# Tuning a minibinder against an Enterobacterales chaperone

The landmark of this site is a leucine that heads an alternating run of hydrophobic side chains along one target strand. The target is a molecular chaperone from Enterobacterales, and the binder is a 92-residue minibinder. Nothing here is measured: both structures and outcomes are computed predictions.

Target sequence: MNIKTVNIKAWIMGLLGLWAIMALPAHAGLMLGQTRLVYHQSDKVQSISLQNSGDGAYLIQAAVTSWDDTKTRSSAFTVLPPLFRIEGNSANVMRVIRTGGDFPADRESLFRLRINAIPAGVVPRESDGQQDKVDASLSISLGMNIKFIYRPDNLPMTPKQAYSRLTFTRTSNAVVVVNPTPYYQTFSWLNLAGESINLNKAPSMLAPFGQVTYSLTGLAGKAADKVTWAMMTDFGGESKPQNGVLQSH

Starting binder: MKKKIKITIEFDEGKVKLSHSYNDSEPYEFDNDFSGFADNLAEIINKNFSKKEKKKLIKQLKKHFPEPAKDDKEAIKLYKQIKKLIKKLKKE

Structure prediction before any mutation:
């Protein structure tokens, strides 16, 4: 009965990390309960919470969009409710259901869960007459985006087994990384032959059965061939470190 | 005609993206270091808004962007750009 405290600590740390990334002072306090959402083929619904720890209310618009274009709603998934008001110091739960789509059975499919938040709930005071009397206005919109991953049943390996399955091939001044798994694999960090990769400037994710090339200008003439990395897990945590070796071509 | 500045703040993959638009123009987008946001938006506002209108925009900017918590690095980065913008609007 008392063993659940370990899981609660890991869960709390993941949520706090998301909080630090998503908070802004004027519109601070909005936090999604997860940094990504996995929708399994067998799921009838997935839930994600939104917490407002600030004092101000927001109007929330929520949708699943295509990965490549945040303006294109997916017809395959619907967020319920798609529009709602969240008060200060409150929380709400959004639900995602599948409403269509035809997806490959042998690999994950990637979408984006988009939350658009517009400050609300403060009735403008009639000071300065700014309603119809003022020809200049400022509006603020907050957008929050996380990965939304559709996962077919019966993939030939688990996500945990996939973390180590990358191959790394050295060329003269680059490394080609191949993901031979059916999973999207997002690096939490990556070290290639002693070089820490800046994932803010270089690609951080490999598509199922895809590859990425990293340019390493200091790699030529170096004998080091060790690779280490960690992956982002389904709940936004970090996998245990993985080890590999640069293969020669 | 009404003059509207829209500022959009996007959180994506642990990164923050910033954009603005004047009326219904295509947004100007800025990378996660926000380089050029204050300069670009100040140029648009100084070109198109009167001194009186700029005073009202500055008041709205200060209301929407109070000083952030000291541990919120992305909010601090944005706040610095907003302060730079306000300084540029007051200069002209």
């Amino acid at each position: 009965m008392n063993i659940k405290t370990v899981n609660i600590k890991a869960w709390i740390m993941g949520l706090l990390g998301l909080w630090a990334i998503m908070a802004l002072p004027a519109h601070a306090g909005l936090m999604l309960g997860q940094t990504r959402l996995v929708y399994h083929q067998s799921d009838k619904v997935q839930s994600i919470s939104l917490q407002n720890s600030g004092d101000g209310a927001y109007l929330i618009q929520a949708a699943v969009t295509s990965w490549d274009d945040t303006k294109t709603r997916s017809s395959a998934f619907t967020v319920l409710p798609p529009l709602f008001r969240i008060e200060g110091n409150s929380a709400n739960v959004m639900r995602v259901i599948r409403t269509g789509g035809d997806f490959p059975a042998d690999r994950e499919s990637l979408f984006r869960l988009r939350i658009n938040a517009i400050p609300a709930g403060v009735v403008p005071r009639e000071s300065d007459g700014q309603q119809d009397k003022v020809d200049a206005s400022l509006s603020i919109s907050l957008g929050m985006n996380i990965k939304f991953i559709y996962r077919p049943d019966n993939l030939p390996m688990t996500p945990k087994q996939a973390y180590s399955r990358l191959t790394f091939t050295r060329t003269s001044n680059a490394v080609v990384v191949v993901n031979p798994t059916p999973y999207y694999q997002t690096f939490s960090w990556l070290n290639l032959a002693g070089e820490s990769i800046n994932l803010n400037k270089a690609p951080s994710m490999l598509a199922p059965f895809g590859q990425v090339t990293y340019s390493l200008t200091g790699l030529a003439g170096k004998a080091a061939d060790k690779v280490t990395w960690a992956m982002m897990t389904d709940f936004g945590g970090e996998s245990k470190p993985q080890n590999g070796v640069l293969q020669s071509h | 005609m009404k003059k509207k500045i829209k500022i959009t703040i996007e959180f994506d993959e642990g990164k923050v993206k910033l954009s603005h638009s004047y009326n219904d123009s295509e947004p100007y987008e800025f990378d996660n270091d926000f380089s050029g946001f204050a300069d670009n938006l100040a140029e648009i506002i100084n070109k198109n808004f009167s001194k009186k209108e700029k005073k009202k925009l500055i008041k709205q900017l200060k209301k929407h962007f109070p000083e952030p918590a000291k541990d919120d690095k992305e909010a601090i980065k944005l706040y610095k750009q907003i302060k730079k913008l306000i300084k540029k609007l007051k200069k002209e």

The binder's first strand pairs, backbone to backbone, with the target from Asp135 to Asn145, while its second helix helps cover that leucine, Leu138. Each candidate is made from the current lead, initially the starting binder, and compared with it. Mutations always refer to the binder.

## 1. Ile7Asp

Binder Ile7, in the first strand, lies against target Leu138 and Ile140. With aspartate here, the modelled interaction gets much weaker.

The backbone hydrogen bonds survive, but the side-chain packing goes, the pose shifts and binder Gln60 leaves target Leu138. A charge is probably costly beside these hydrophobic residues.

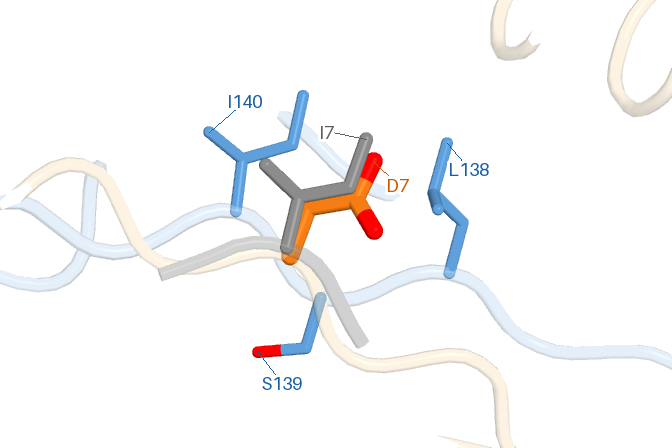
Ile7Asp beside target Leu138, Ser139 and Ile140, with the old side chain gray, the new one orange and target residues blue. The close-ups each come from a single predicted structure, whose polar contacts are dashed; some don't hold up in repeat predictions, and the text doesn't count them.

## 2. Phe11Gln

Farther along the strand, binder Phe11 touches target Leu24 and Met144. Glutamine makes the modelled interaction stronger, and this becomes the current lead.

It keeps the strand pairing and the Met144 contact while giving up Leu24. The pose shifts, bringing binder Val16 onto target His27, so the slimmer side chain may let the binder settle better.

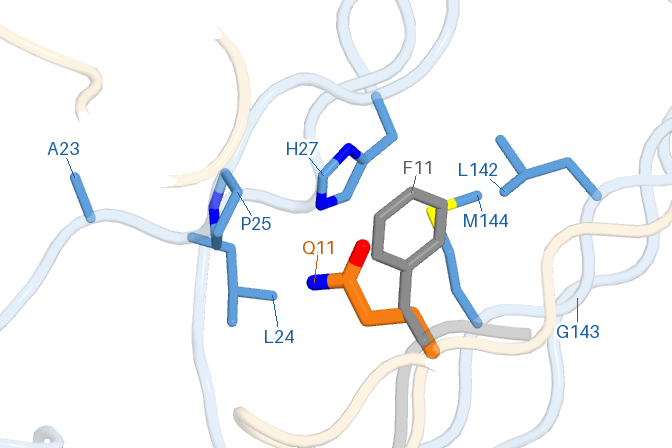
Phe11Gln among target Leu24, His27 and Met144.

## 3. Lys4Tyr/Ile5Phe/Glu13Asp

Binder Lys4 grazes target Ser137 and Ser139, Ile5 rests on target Leu138, and loop residue Glu13 forms a salt bridge with target Lys147. The result is a much weaker modelled interaction.

Both new rings touch the target. Aspartate keeps the salt bridge but loses the packing against Lys147, perhaps for lack of reach, though any of these mutations could be responsible.

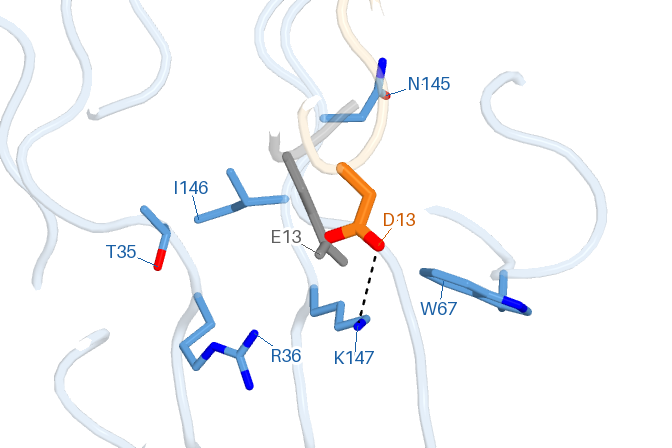
Glu13Asp near target Trp67, Asn145 and Lys147.

## 4. Lys4Val/Lys6Gln/Val16Leu

Both binder lysines lie by target Ser139, and Val16, in the second strand, meets target His27. The modelled interaction weakens sharply.

The lysine replacements keep similar contacts, but the pose moves and binder Leu16 and Phe34 both end up off His27. That makes position 16 a plausible suspect, without isolating it.

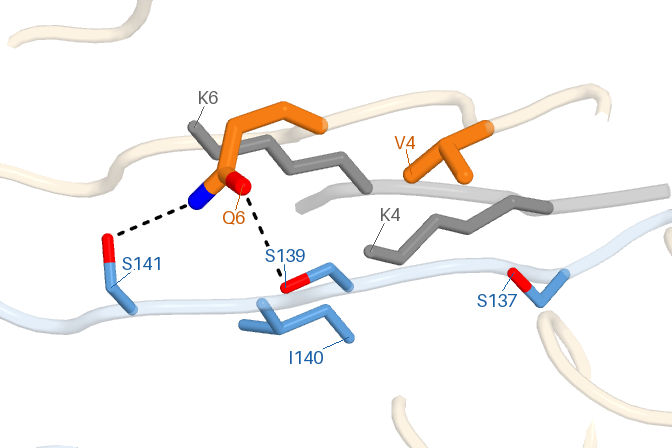
Lys6Gln and Lys4Val opposite target Ser137, Ser139 and Ser141.

## 5. Glu74Ile

In the binder's third helix, Glu74 leans on target Pro25. Swapping it for isoleucine weakens the modelled interaction.

Isoleucine finds no lasting partner, and binder Glu13 loses its backbone bond to target Asn145. The branched side chain may not reach where glutamate does.

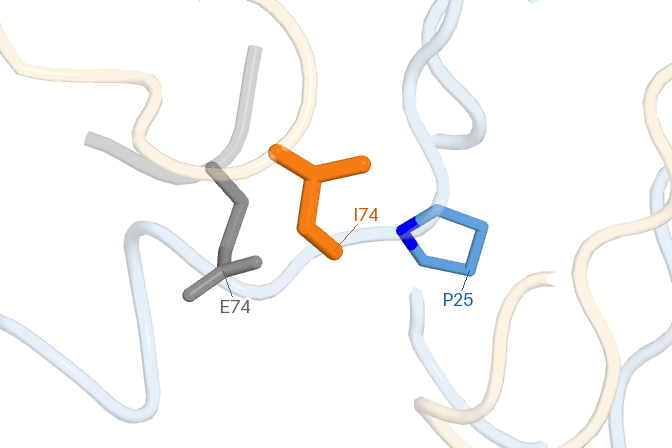
Glu74Ile with target Pro25.

## 6. Lys3Ser/Phe65Tyr/Ala75Asn

Binder Lys3 pairs with target Ser137, loop residue Phe65 contacts target Ala28 and Ile140, and Ala75 in the third helix touches target Ala26. Together, the mutations leave the modelled interaction far weaker.

Serine adds pairing with target Asp135, but in the shifted pose tyrosine only brushes Ile140 and asparagine has no stable contact. Added polarity seems a poor match for these nonpolar spots.

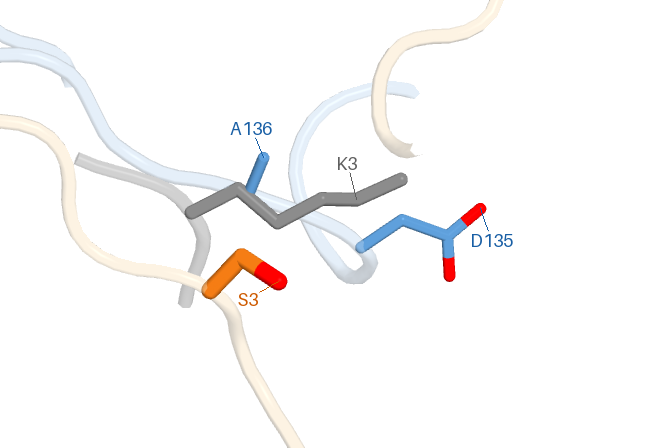
Lys3Ser by target Asp135 and Ala136, with the old binder overlaid on the new pose.

## 7. Lys4Thr

Binder Lys4 makes only glancing contact with target Ser137 and Ser139. The modelled interaction comes out weaker with threonine.

A hydrogen bond to Ser137 appears, yet binder Val16 and Phe34 lose target His27. The local contacts do not explain the decline.

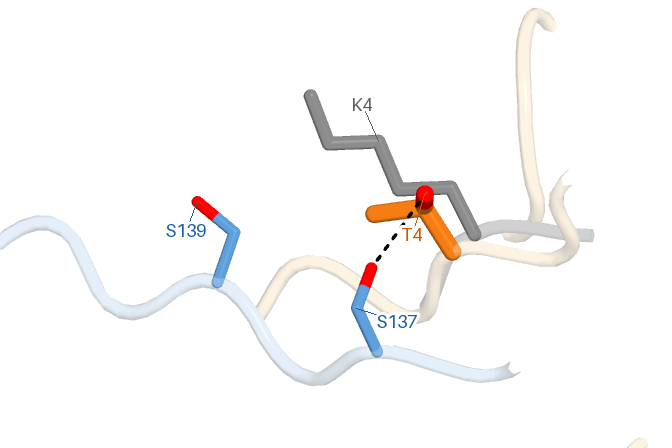
Lys4Thr facing target Ser137 and Ser139.

## 8. Leu61Phe/Pro66Arg/Asp72Asn

Binder Leu61, in the second helix, covers target Leu138. In the following loop, Pro66 fits against target Gly29, Ser53 and Gly54, while Asp72 touches target Pro25 and bonds to the backbone of target Ala26. This combination gives a weaker modelled interaction.

Phenylalanine retains Leu138, arginine forms a salt bridge with target Asp55, and asparagine skims target Leu24. The new charge pair may not repay the loss of proline's close fit.

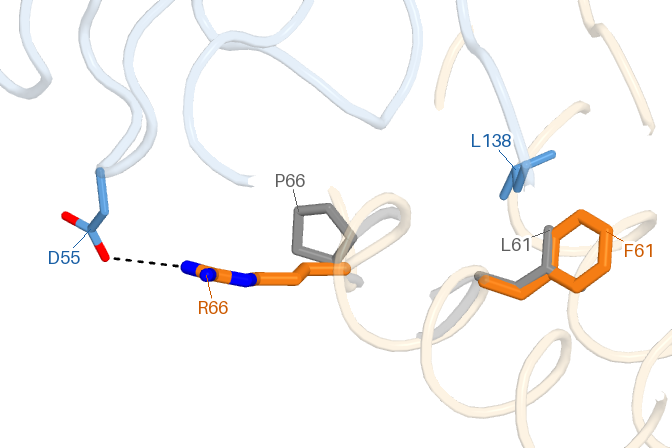
Pro66Arg and Leu61Phe with target Asp55 and Leu138, the old binder overlaid on the new pose.

## 9. Thr8Leu/Lys15Trp/Lys56Ser

Binder Thr8 (first strand) and Lys56 (second helix) lightly touch target Ser141 and Ala136, respectively, and Lys15 (second strand) contacts target Asn200. The modelled interaction becomes much weaker.

Leucine gains packing with target Ser141 and Leu142, but tryptophan holds no contact and the pose shifts. The displacement may outweigh the local gain.

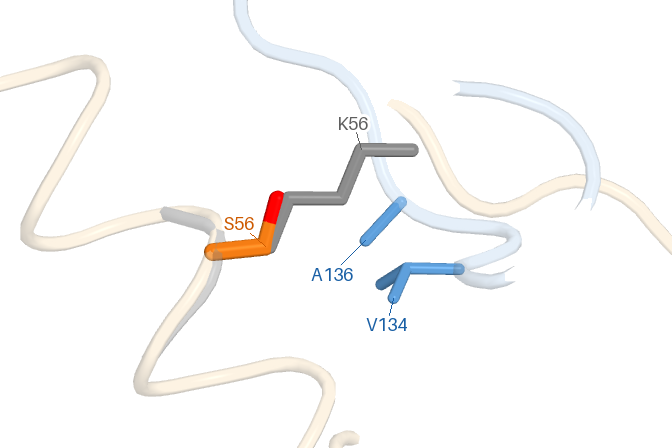
Lys56Ser near target Val134 and Ala136, with the old binder superimposed on the new pose.

## 10. Lys3Tyr/Glu13Leu/Glu53Gln

Binder Lys3 pairs with target Ser137, Glu13 bridges to target Lys147, and Glu53 in the second helix sits on target Ala136. Replacing them greatly weakens the modelled interaction.

Leucine packs against target Trp67, Ile146 and Lys147, and glutamine moves to target Val134. The salt bridge and the pairing at position 3 both vanish, which probably costs more than the packing returns.

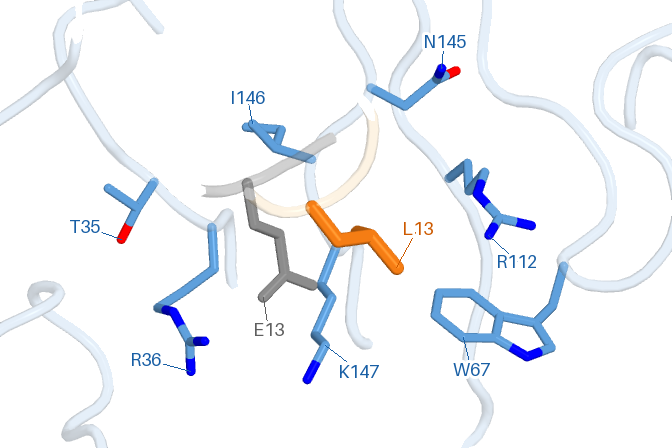
Glu13Leu among target Trp67, Ile146 and Lys147.

## 11. Glu10Asn/Glu13Asp/Leu78Asn

Binder Glu10 and Glu13 form salt bridges with target Arg114 and Lys147, respectively, while Leu78 in the third helix touches target His27. Here the modelled interaction gets weaker.

Binder Asp13 keeps its bridge and Asn78 hydrogen-bonds to His27. Neutral Asn10 still bonds to target Asn145 but loses Arg114, one possible cause.

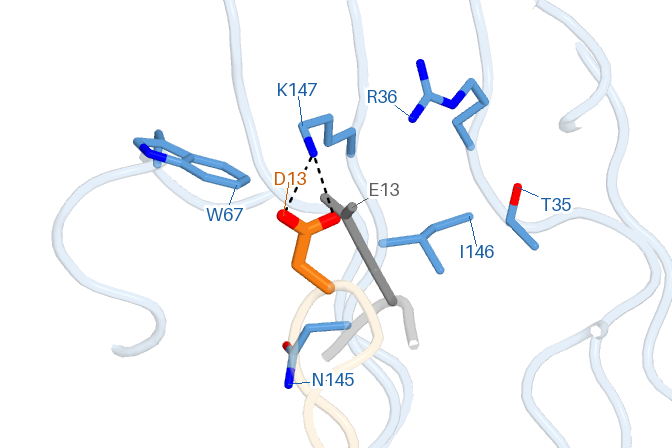
Glu13Asp beside target Trp67 and Lys147.

## 12. Thr8Val

Binder Thr8 just reaches target Ser141. With valine, the modelled interaction is essentially unchanged, and the current lead stays.

Valine has a similar shape and the same faint contact, suggesting that the threonine hydroxyl contributes little.

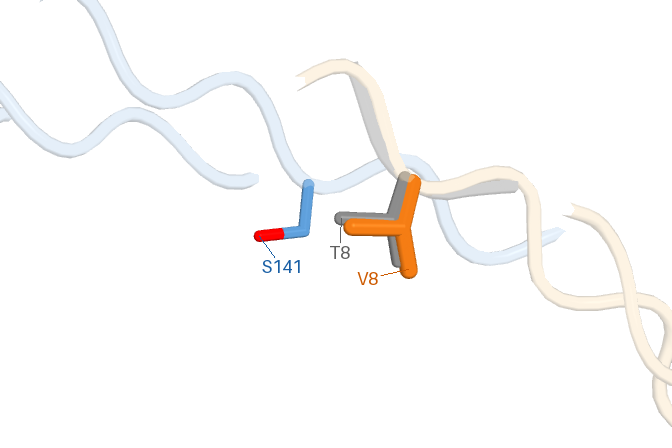
Thr8Val opposite target Ser141.

## 13. Lys2Leu/Ile9Tyr/Phe65Tyr

Binder Lys2, just before the first strand, grazes target Asp135. Ile9 packs against target Leu142, and Phe65 against target Ala28 and Ile140. A far weaker modelled interaction follows.

Binder Tyr9 trades Leu142 for target His27, Tyr65 loses Ala28, and backbone bonds to target Asn145 are lost nearby. The ring at position 9 may be too bulky, although Phe65Tyr is also shared with candidate 6.

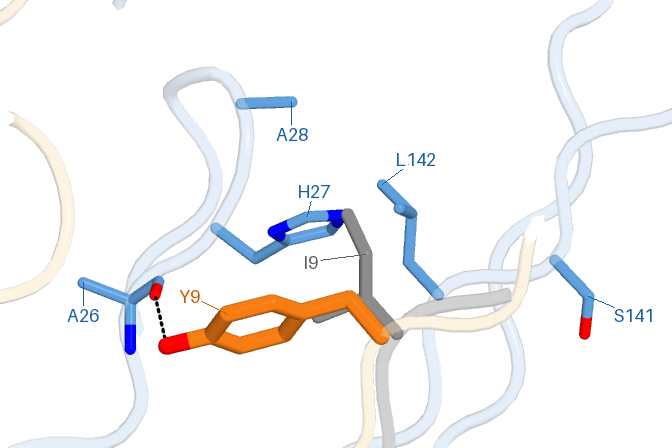
Ile9Tyr near target His27 and Leu142.

## 14. Thr8Asn

Asparagine replaces binder Thr8, which sits at the fringe of target Ser141. The modelled interaction holds about level, so the mutation is not kept.

A hydrogen bond to Ser141 forms as binder Lys6 loses target Ser139. Such a bond may simply replace one with water.

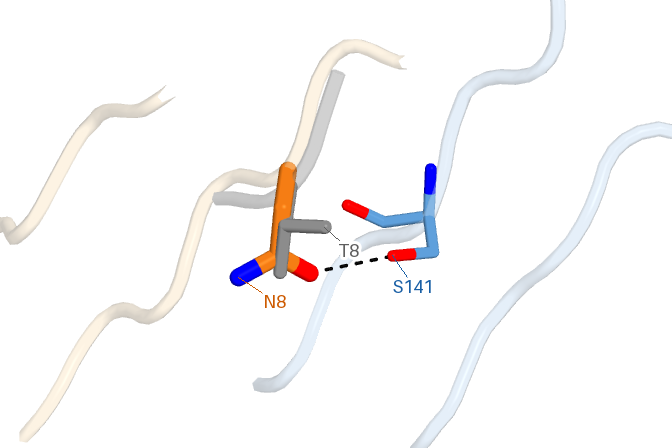
Thr8Asn with target Ser141.

## 15. Lys3His/Glu53Arg/Leu78Lys

Binder Lys3, Glu53 and Leu78 contact target Ser137, Ala136 and His27, in that order. The modelled interaction weakens by a wide margin.

Histidine adds pairing with target Asp135, arginine reaches target Pro124 and Arg125, and lysine hydrogen-bonds to His27. However, the pose shifts and binder Lys6, Gln11 and Val16 lose packing, so the gains may come at the expense of overall fit.

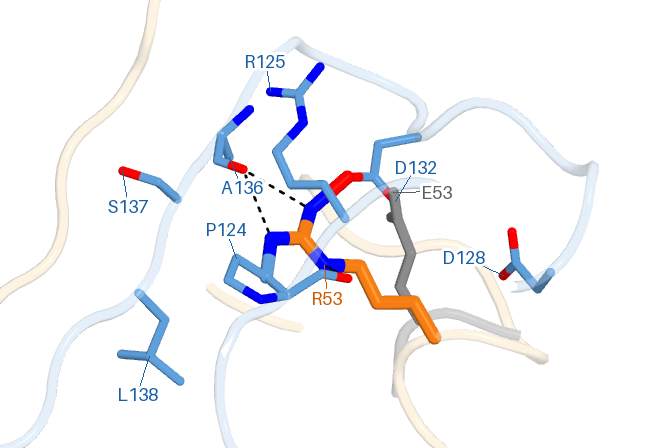
Glu53Arg near target Pro124, Arg125 and Ala136, with the old binder overlaid on the new pose.

## 16. His64Tyr/Asp72Asn/Glu92Gly

Binder His64 ends the second helix against target Gly56, Pro119 and Ile140. Asp72 contacts target Pro25 and Ala26, and terminal Glu92 has no regular partner. The modelled interaction gets stronger, making this the current lead.

Tyrosine keeps histidine's contacts, adds target Tyr58 and hydrogen-bonds to the backbone of target Ala57. Asparagine bonds to the backbone of target Leu24. The larger ring with its polar tip is an attractive explanation, but no candidate tests it alone.

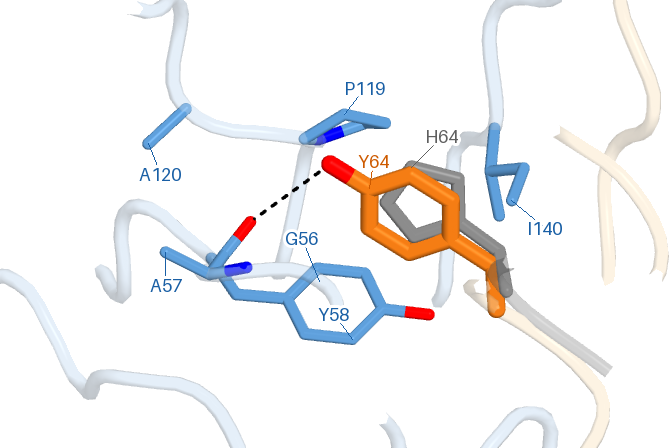
His64Tyr among target Ala57, Tyr58, Pro119 and Ile140.

## 17. Tyr64Asn/Asn72Leu/Glu74Gln

Binder Tyr64 nestles among target Gly56, Tyr58, Pro119 and Ile140, Asn72 bonds to target Leu24, and Glu74 now grazes target His27. These mutations make the modelled interaction much weaker.

The pose shifts, with asparagine keeping Pro119 but moving toward target Gly121 and Val122, and leucine meeting target Trp11. Losing the ring and the loop's hydrogen bond plausibly unseats this side of the binder.

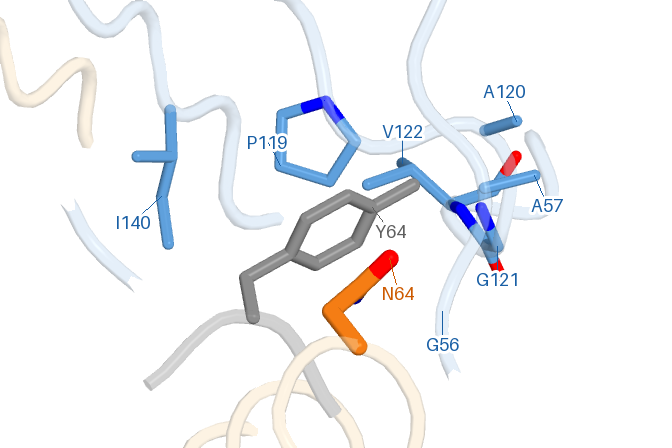
Tyr64Asn near target Gly56, Pro119, Val122 and Ile140.

## The resulting design

Candidate 16 is best overall. It carries Phe11Gln/His64Tyr/Asp72Asn/Glu92Gly, its interface is predicted with confidence, and its modelled interaction is far stronger than the starting binder's.

Final sequence: MKKKIKITIEQDEGKVKLSHSYNDSEPYEFDNDFSGFADNLAEIINKNFSKKEKKKLIKQLKKYFPEPAKDNKEAIKLYKQIKKLIKKLKKG

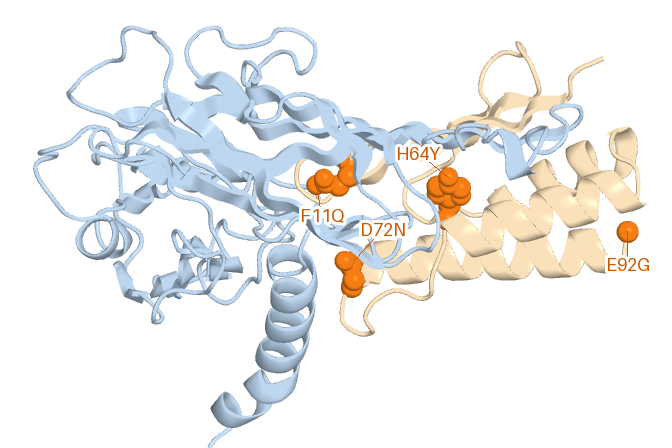
The final complex, with the target pale blue, the binder pale orange and side chains that differ from the start as orange spheres.

## What this target wants

The predictions favor a binder strand paired along target Asp135 to Asn145, with aliphatic side chains at binder positions 5, 7 and 9 covering target Leu138 and Leu142. At position 11, glutamine is preferred to phenylalanine. Binder Glu10, Asp12 and Glu13 supply acidic partners for target Arg114, Arg112 and Lys147, although no single mutation tests those salt bridges.

Beside the strand, the favored design places binder Tyr64 against target Tyr58, Pro119 and Ile140. It keeps nonpolar Phe65 and Pro66 in the following loop and Val16 against target His27. Binder Asn72 offers a hydrogen bond to the target backbone, but appears in both a weaker and a stronger modelled complex, so its own value is uncertain. Binder position 8 accepts threonine, valine or asparagine about equally.

The clearest thing to avoid is aspartate at binder position 7. The predictions also disfavor Lys4Thr, Glu74Ile and the tested combinations that alter binder Lys3, Glu13, Phe65 or Leu78. Many of those candidates gain a local contact while losing others, so the predictions favor additions that preserve both the strand pairing and the packing around it.